The starting design is a 63-residue minibinder with three helices. It lays its second helix across its target, an Activator of Hsp90 ATPase homologue 1/2-like C-terminal domain-containing protein, with the other helices touching down on either side.

Starting binder: MSEEERKEKLERIIERLLEGIGPDFESDEDAVYFLTSLVVKFGLYTVEELKEAAREVLERKKQ

Target: MPVTNVTHDIDTRTIVINAEFEAPIQRIWQIYADPRQLEKVWGPPSCPATFVDHNFKPGGRANYYMTGPDGERYAGWWEIIAIYEPNSLEFIDGFSDDKLNPVDNMPTSRNVYTFVEKDGRTLATYVSTFETAEALQQVLDMGVIEGASSAINQIDELVRS

The two are predicted to dock like this:
Amino acid sequence: MPVTNVTHDIDTRTIVINAEFEAPIQRIWQIYADPRQLEKVWGPPSCPATFVDHNFKPGGRANYYMTGPDGERYAGWWEIIAIYEPNSLEFIDGFSDDKLNPVDNMPTSRNVYTFVEKDGRTLATYVSTFETAEALQQVLDMGVIEGASSAINQIDELVRS
Amino acid sequence: MSEEERKEKLERIIERLLEGIGPDFESDEDAVYFLTSLVVKFGLYTVEELKEAAREVLERKKQ
């Protein structure tokens, strides 16, 4: 199981997930740096992701959608804040309408993903921060920890193949 | 958890979400879209489960 620890804190509005991958850090980095790999892990298996924009640099944006079982598209976006290859990326993740226009009435998260290599393995820390304690509680109720863990499992499967 | 208990739990979650963010949706269809989009990101519930529960909650609020 790649996930080694999961915590959350209502006062700081954060979720922290630690994971360990049996892969070198550059392999893990490419999951995020290559949109064709990111697609394989970003959405749940039942609703695969498609990245239509992926400008992987500070100030860059990503635009993606997840395709539901009847072909419906559920869209989101990234605003990339910082990239320090291969050790960290920071981005804001939010929601879009079905025409890929960002919306203001859905929660956003600020995400810091960090990676260090040890003995040919990669130790990862995923920190997500939400705008309010209420927003954190809402996403917890909808399964954000389960979704993030599923995405991490998909990374593990991808890098072992 | 039984299918009925799971459905009732999801309906309560949706009611809480609509209290927080729901007043800004322009229509029920808009609400169903964005609630489904939230669920799809996390994968705990299926799209079908979410849509069924969301429509039930929204219909009850009209009565």

All structures and binding effects here are computed estimates, which only experiments could confirm.

On the binder's second helix, Tyr33 lies against the target strand from Arg73 to Ala75, Leu38 covers target Phe95, Lys41 pairs with target Asp93, and Phe42 nestles beside target Val139 and Val144. The first helix leans on target Asp141 and Met142, while the third reaches target Pro69 and Glu72. Each round makes one or more swaps in the incumbent, the best binder so far.

What happens on changing Val40 to Leu? This second-helix valine rests on target Cys47 and Tyr74. The swap is predicted to stabilize the complex and is carried forward. Leucine keeps both neighbours and also reaches target Met66, so the longer side chain probably fills this hydrophobic patch more completely.

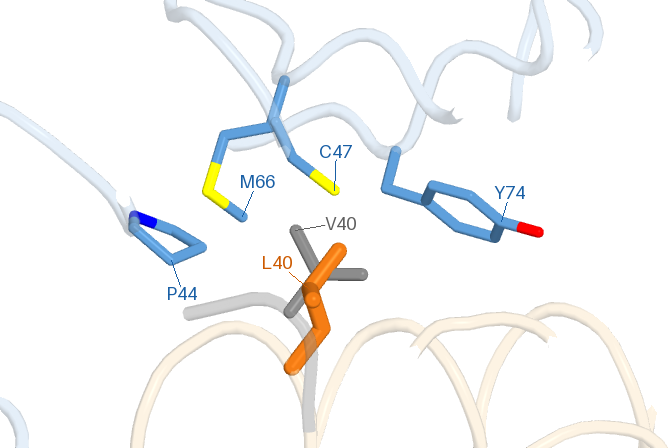
Val40 to Leu, with the old side chain in gray, the new one in orange, and target Pro44, Cys47, Met66 and Tyr74 in blue. Each close-up shows one of several predicted models, with close polar atoms joined by dashes; a bond that most other predictions lack is treated as absent in the text.

How do Leu38 to Met, Leu44 to Val and Glu48 to Asp fare together? Leu38 touches target Phe95, Met106, Pro107 and Met142; Leu44, in a loop, meets target Glu146 and Gly147; Glu48, on the third helix, has no lasting partner. The set is predicted to stabilize the complex, making this the incumbent. Met38 keeps the same neighbours, and Val44 gains a backbone hydrogen bond with target Met142. That bond may outweigh placing Asp48 near the like charge of target Asp70, though no single swap can be credited.

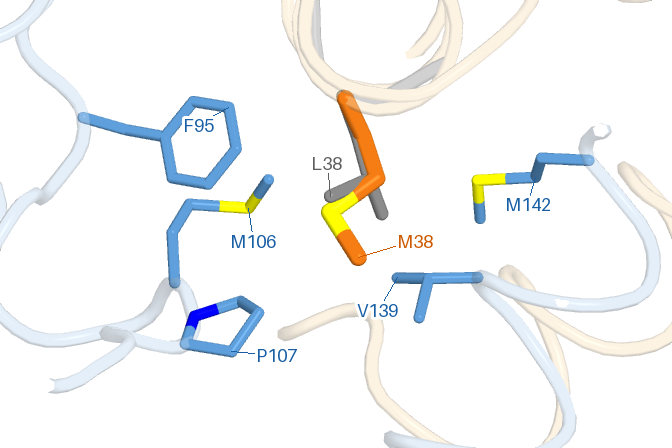
Leu38 to Met among target Phe95, Met106, Pro107, Val139 and Met142.

What follows from Met38 to Ile, Phe42 to Ile and Tyr45 to His? Met38 spans the patch around target Phe95, Phe42 contacts target Phe95, Phe130, Val139 and Val144, and the loop residue Tyr45 grazes target Met142. Predicted stability is about the same, so the incumbent stays. Ile38 lets go of target Met106 and Ile42 of the aromatic rings, but both retain hydrophobic contacts, which may suffice.

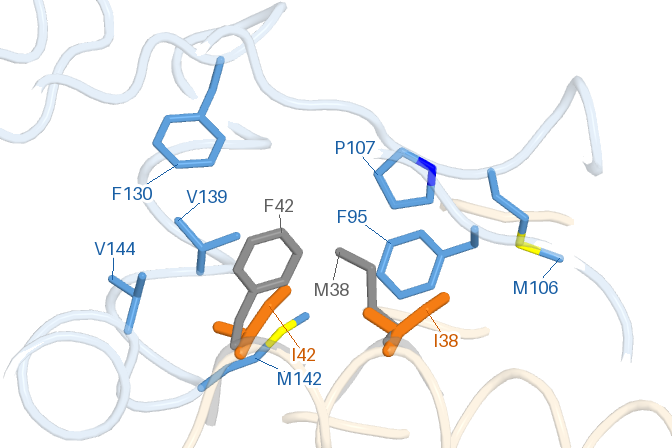
Phe42 to Ile and Met38 to Ile, with target Phe95, Met106, Phe130 and Met142.

What about Leu17 to Phe, Gly20 to Val and Asp48 to Gly? On the first helix, Leu17 meets target Gln138 and Met142 and Gly20 has no regular contact; Asp48 sits near target Asp70. The complex is predicted to be about as stable as before, and nothing is kept. Phe17 shifts to target Met106, Val20 finds target Glu134, and the like-charge pairing disappears. Lost packing elsewhere may offset these gains.

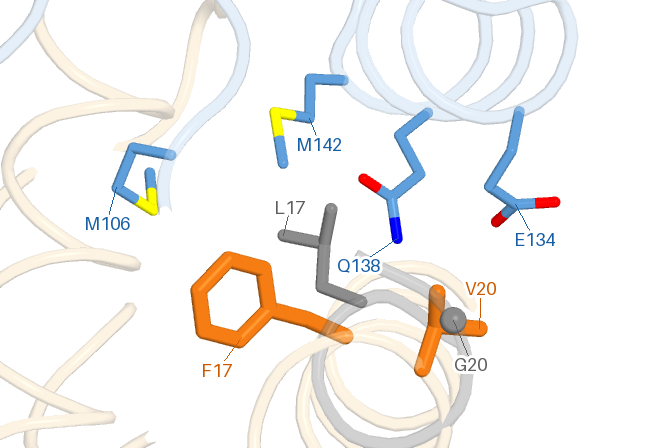
Leu17 to Phe and Gly20 to Val, with target Met106, Glu134, Gln138 and Met142.

How does the complex respond to Phe42 to Arg, Tyr45 to Leu and Lys51 to Tyr? Phe42 occupies the hydrophobic pocket by target Phe130, Tyr45 skims target Met142, and Lys51 forms a salt bridge from the third helix to target Glu72. This round is predicted to destabilize the complex severely, and the binder can no longer be placed reliably. Burying a charge while removing a salt bridge is a plausible cause.

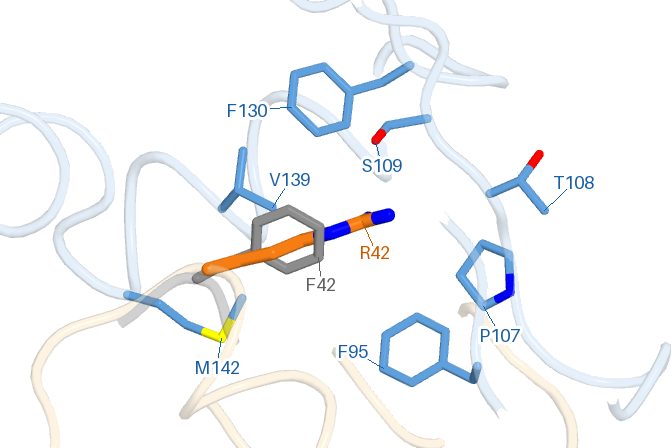
Phe42 to Arg, with target Phe95, Ser109, Phe130, Val139 and Met142.

What does Tyr33 to Thr do alone? The tyrosine hydrogen-bonds to the backbone of target Arg73, Ala75, Ser96 and Asp98 and lies against target Tyr74 and Asp97. A large destabilization is predicted. Threonine only brushes target Tyr74, and the binder's Phe34 and Ser37 lose packing too. Although threonine also carries a hydroxyl, it appears too short to reach those backbone groups or replace the ring.

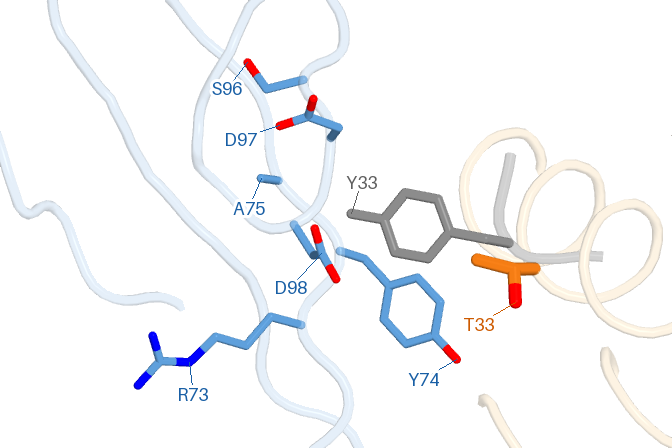
Tyr33 to Thr beside target Arg73 through Ala75 and Ser96 through Asp98.

Where do Leu17 to Ala, Val39 to Ala and Lys41 to Asp lead? Leu17 and Val39 both touch target Met142, while Lys41 pairs with target Asp93 and hydrogen-bonds to target Tyr64 and the Gly94 backbone. Predicted stability hardly moves, and the incumbent remains. Ala39 still meets target Met142, but Ala17 makes only glancing contact and Asp41 gives up the lysine's polar network. The contacts do not explain why this costs so little.

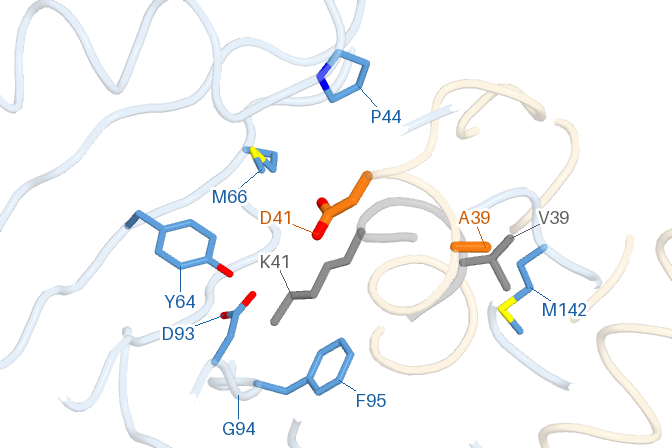
Lys41 to Asp and Val39 to Ala, with target Tyr64, Asp93, Gly94 and Met142.

What comes of Ser37 to Ile, Met38 to Phe and Val44 to Gln? Ser37 sits against target Tyr74 and Phe95, Met38 covers the adjoining hydrophobic patch, and Val44 bonds to the backbone of target Met142. Together they are predicted to destabilize the complex greatly. Gln44 keeps the backbone bond and Phe38 reaches target Val139, but Tyr33 loses target Arg73 and Lys41 loses target Tyr64. Extra bulk beneath the second helix may push it out of position.

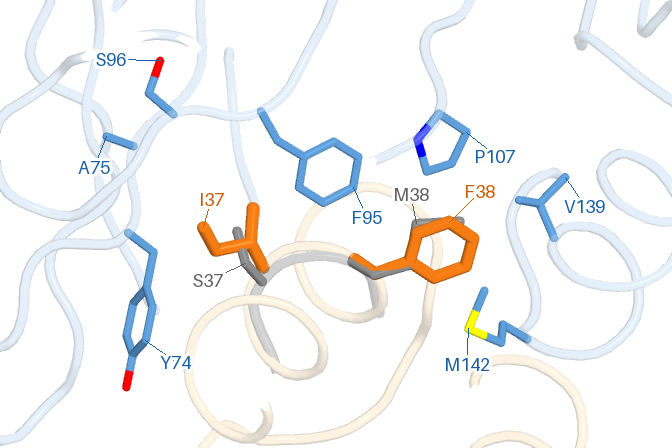
Met38 to Phe and Ser37 to Ile, with target Tyr74, Phe95, Pro107 and Val139.

How do Gly20 to Thr, Phe34 to Met and Met38 to Val compare with the incumbent? Gly20 lacks a partner, Phe34 lies on target Ser96, Asp97, Val103 and Met106, and Met38 on target Phe95, Met106, Pro107 and Met142. These swaps are predicted to stabilize the complex, and all are adopted. Thr20 adds a hydrogen bond to target Gln138, while Met34 and Val38 each keep part of the old hydrophobic footprint. The new bond or an easier fit of smaller side chains could be responsible.

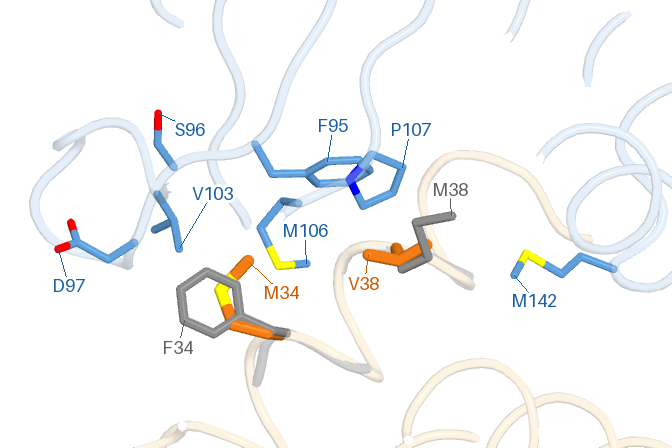
Met38 to Val and Phe34 to Met, with target Phe95, Val103, Met106, Pro107 and Met142.

What is the effect of Ser2 to Thr, Arg16 to Asp and Phe42 to Ala? Ser2 is off the interface, Arg16 forms salt bridges with target Glu134 and Asp141, and Phe42 fills its pocket. The prediction is essentially unchanged, as is the incumbent. Asp16 sits near the like charge of target Glu134 but hydrogen-bonds to target Gln138, and Ala42 still touches target Met142 and Val144. The new bonding may compensate, though it only partly explains such tolerance.

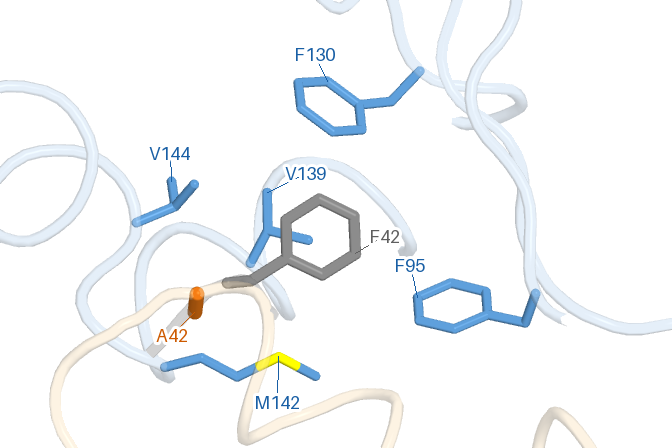
Phe42 to Ala among target Phe95, Phe130, Val139, Met142 and Val144.

What if the round changes Arg16 to Gly, Lys41 to Gln and Val44 to Tyr? Arg16 and Lys41 both pair with target carboxylates, and Val44 lies by target Gly143 and Glu146. The combination is predicted to destabilize the complex. Gln41 still bonds to target Tyr64 and Tyr44 to the backbone of target Met142, but the salt bridges from positions 16 and 41 vanish. Since each position has tolerated losing its positive charge, the combined loss, a helix-loosening glycine or the bulky tyrosine may be to blame.

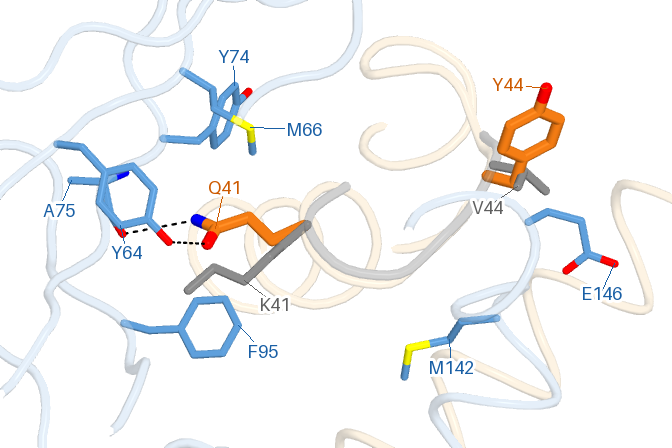
Lys41 to Gln and Val44 to Tyr, with target Tyr64, Phe95, Met142 and Glu146.

How does Pro23 to Ser fare? The proline sits in the loop after the first helix, without a persistent target contact. Predicted stability stays level, and the swap is not retained. Serine finds no partner either, which probably explains the indifference.

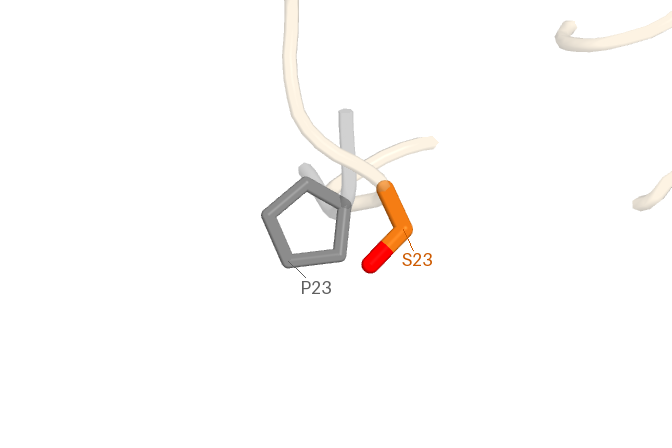
Pro23 to Ser, with no target residue near enough to draw.

What results from Val38 to Ala, Phe42 to Tyr and Gly43 to Ala? Val38 touches target Phe95, Pro107 and Met142, Phe42 sits in its pocket with a backbone bond to target Val144, and Gly43 grazes target Met142 and Gly147. Destabilization is predicted. Ala38 keeps only target Phe95, Ala43 presses on target Met142, and the backbone bonds from positions 42 and 44 disappear. Thinner packing or a loop distorted by losing its glycine could account for this.

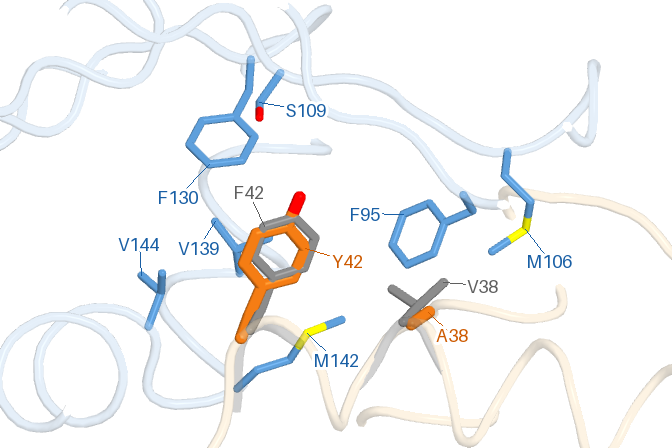
Phe42 to Tyr and Val38 to Ala, with target Phe95, Phe130, Met142 and Val144.

And what of Lys9 to Arg and Ile21 to Tyr alongside Phe42 to Tyr? On the first helix, Lys9 just reaches target Asp141 and Ile21 rests on target Met106; Phe42 is in the pocket by target Phe130. No appreciable change in stability is predicted, so the incumbent holds. Arg9 has no lasting contact, Tyr21 adds target Pro107, and Tyr42 keeps its backbone bond while hydrogen-bonding to target Ser109. The pocket thus seems able to accept tyrosine, depending on the accompanying swaps.

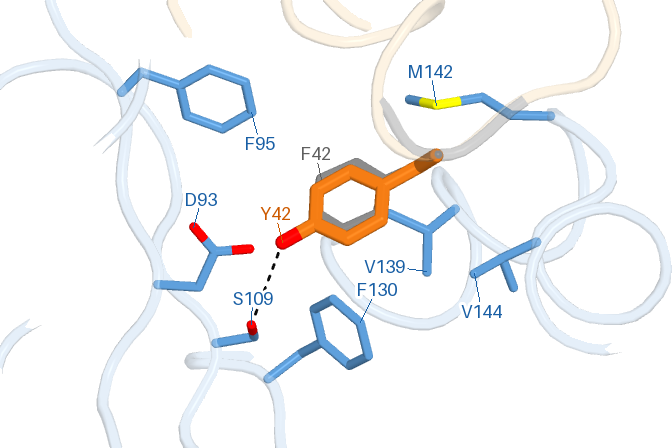
Phe42 to Tyr, with target Phe95, Ser109, Phe130, Val139 and Val144.

What happens with Ser37 to Ala? In the incumbent, this serine sits against target Tyr74. Removing its hydroxyl is predicted to destabilize the complex. Alanine touches both target Tyr74 and Phe95, yet Tyr33 loses its bond to target Ala75, and Val38 and Phe42 shed some packing. Serine may help seat the helix, although no hydrogen bond from it to the target is seen.

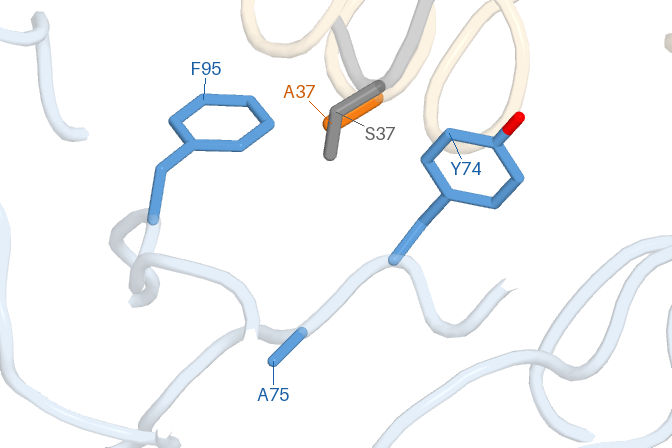
Ser37 to Ala beside target Tyr74, Ala75 and Phe95.

How do Met34 to Phe, Leu40 to Thr and Val47 to Ala play out? Met34 contacts target Val103 and Met106, Leu40 covers target Cys47, Met66 and Tyr74, and Val47 meets target Pro69 and Tyr74. The set is predicted to destabilize the complex. Phe34 regains target Asp97, but Thr40 holds only target Cys47 and Ala47 loses target Pro69. Reduced hydrophobic coverage is a likely cause, consistent with leucine's earlier advantage over valine at position 40.

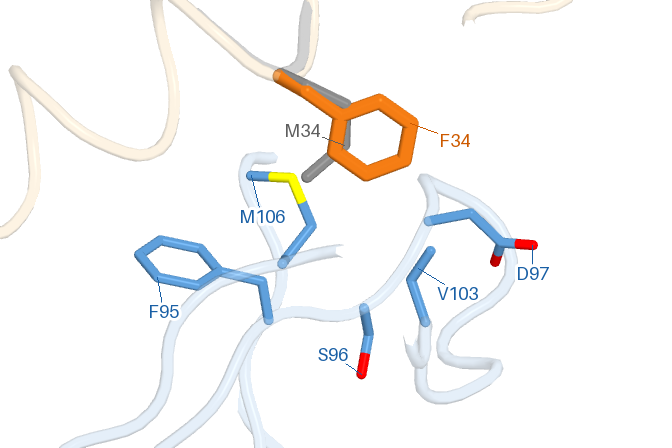
Met34 to Phe, with target Phe95, Ser96, Asp97, Val103 and Met106.

What do Tyr33 to Gln, Phe42 to Glu and Val47 to Lys bring? Tyr33 bonds to the backbone of target Arg73, Ala75 and Asp98, Phe42 fills its pocket, and Val47 lies on target Pro69 and Tyr74. The predicted destabilization is large, and no dependable bound arrangement emerges. Losing the tyrosine is very costly even alone in the threonine variant, and charges at hydrophobic sites probably add to the damage.

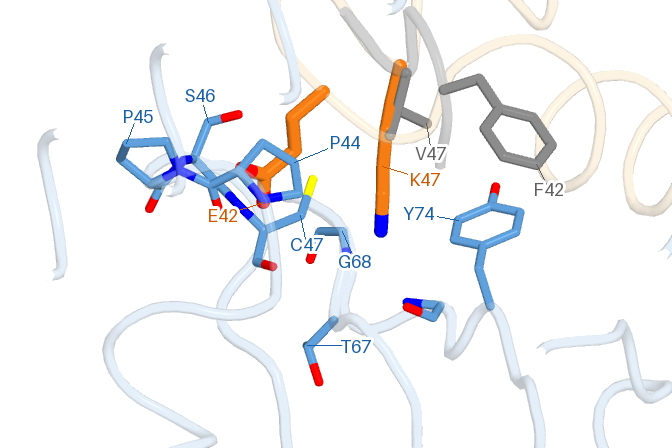
Phe42 to Glu and Val47 to Lys, laid onto the earlier design's pose, with target Pro44, Cys47, Glu72 and Tyr74.

Where do Thr20 to Ile, Leu40 to His and Lys41 to Tyr leave the design? Thr20 bonds to target Gln138, Leu40 covers the patch at target Met66, and Lys41 engages target Tyr64, Asp93 and Gly94. They are predicted to destabilize the complex sharply. Ile20 trades its bond for contact with target Glu134, His40 bonds to target Tyr64 and Asp93, and Tyr41 lies on target Phe95 and Val139. Histidine taking the lysine's partners suggests a shifted helix that leaves the leucine's patch uncovered.

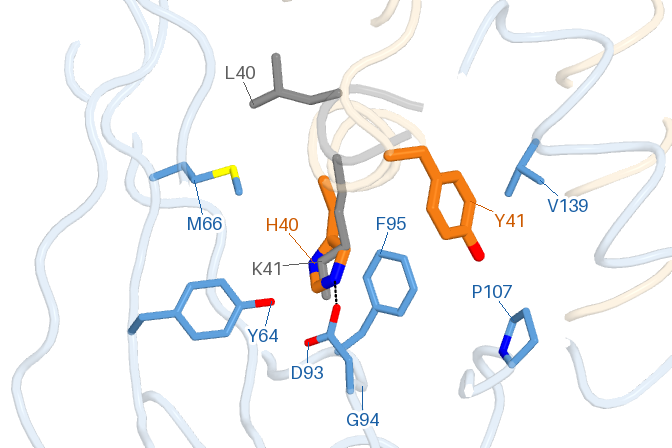
Lys41 to Tyr and Leu40 to His, with target Tyr64, Met66, Asp93, Phe95 and Val139.

What is the outcome of Arg16 to Lys, Lys41 to Glu and Phe42 to Leu? Arg16 pairs with target Glu134 and Asp141, Lys41 with target Asp93, and Phe42 contacts the pocket around target Phe130. Strong destabilization is predicted, with the binder's placement left uncertain. Glutamate may be repelled by target Asp93, but aspartate at position 41 is tolerated in an earlier round, so charge alone is an incomplete explanation. Its longer reach or the accompanying swaps may matter.

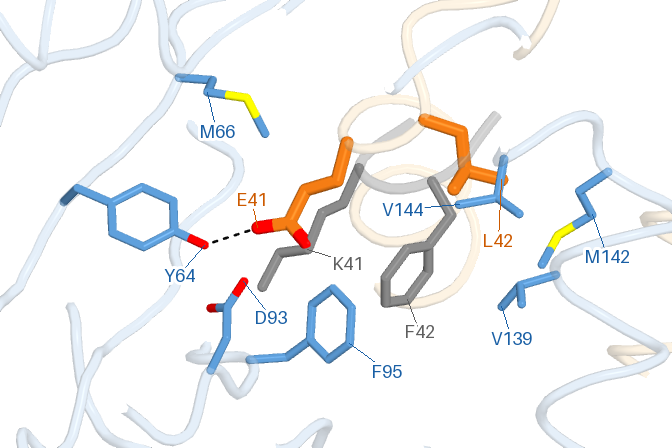
Lys41 to Glu and Phe42 to Leu, with target Tyr64, Asp93, Phe95, Val139 and Val144.

The best design overall is the incumbent from the ninth round: MSEEERKEKLERIIERLLETIGPDFESDEDAVYMLTSVVLKFGVYTVDELKEAAREVLERKKQ

It carries Gly20 to Thr, Phe34 to Met, Leu38 to Val, Val40 to Leu, Leu44 to Val and Glu48 to Asp, which together are predicted to stabilize the complex greatly relative to the start.

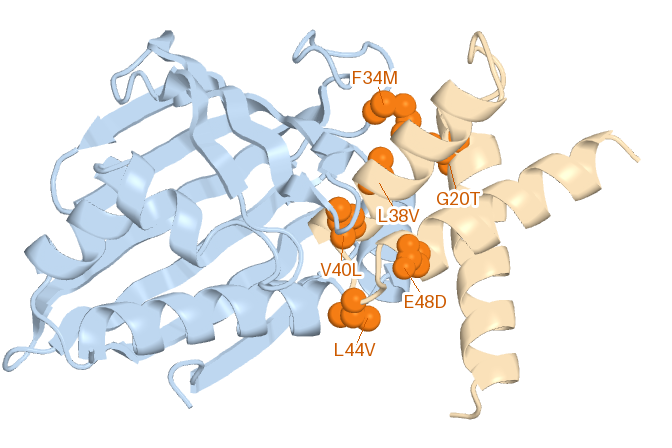
The whole final complex, with the target in pale blue, the binder in pale orange and the side chains that differ from the start as orange spheres.

Against this target, the predictions favor a closely seated second helix. The clearest evidence comes from single swaps: tyrosine at binder position 33 to reach the target backbone, serine at 37 against target Tyr74, and leucine at 40 across target Cys47, Met66 and Tyr74. Grouped swaps suggest a medium-sized hydrophobic residue at 38 over target Phe95, methionine at 34, threonine at 20 to bond with target Gln138, and valine at 44 in a loop that bonds to the backbone of target Met142.

The binder's Arg16, Lys41 and Lys51 complement target carboxylates, and its Phe42 fills a hydrophobic pocket, though positions 16, 41 and 42 all tolerate substantial change in some combinations. The predictions argue against shortening Tyr33 and, less certainly because those swaps come in groups, against crowding positions 37 and 38, placing a polar residue at 40, or putting a charge at 42.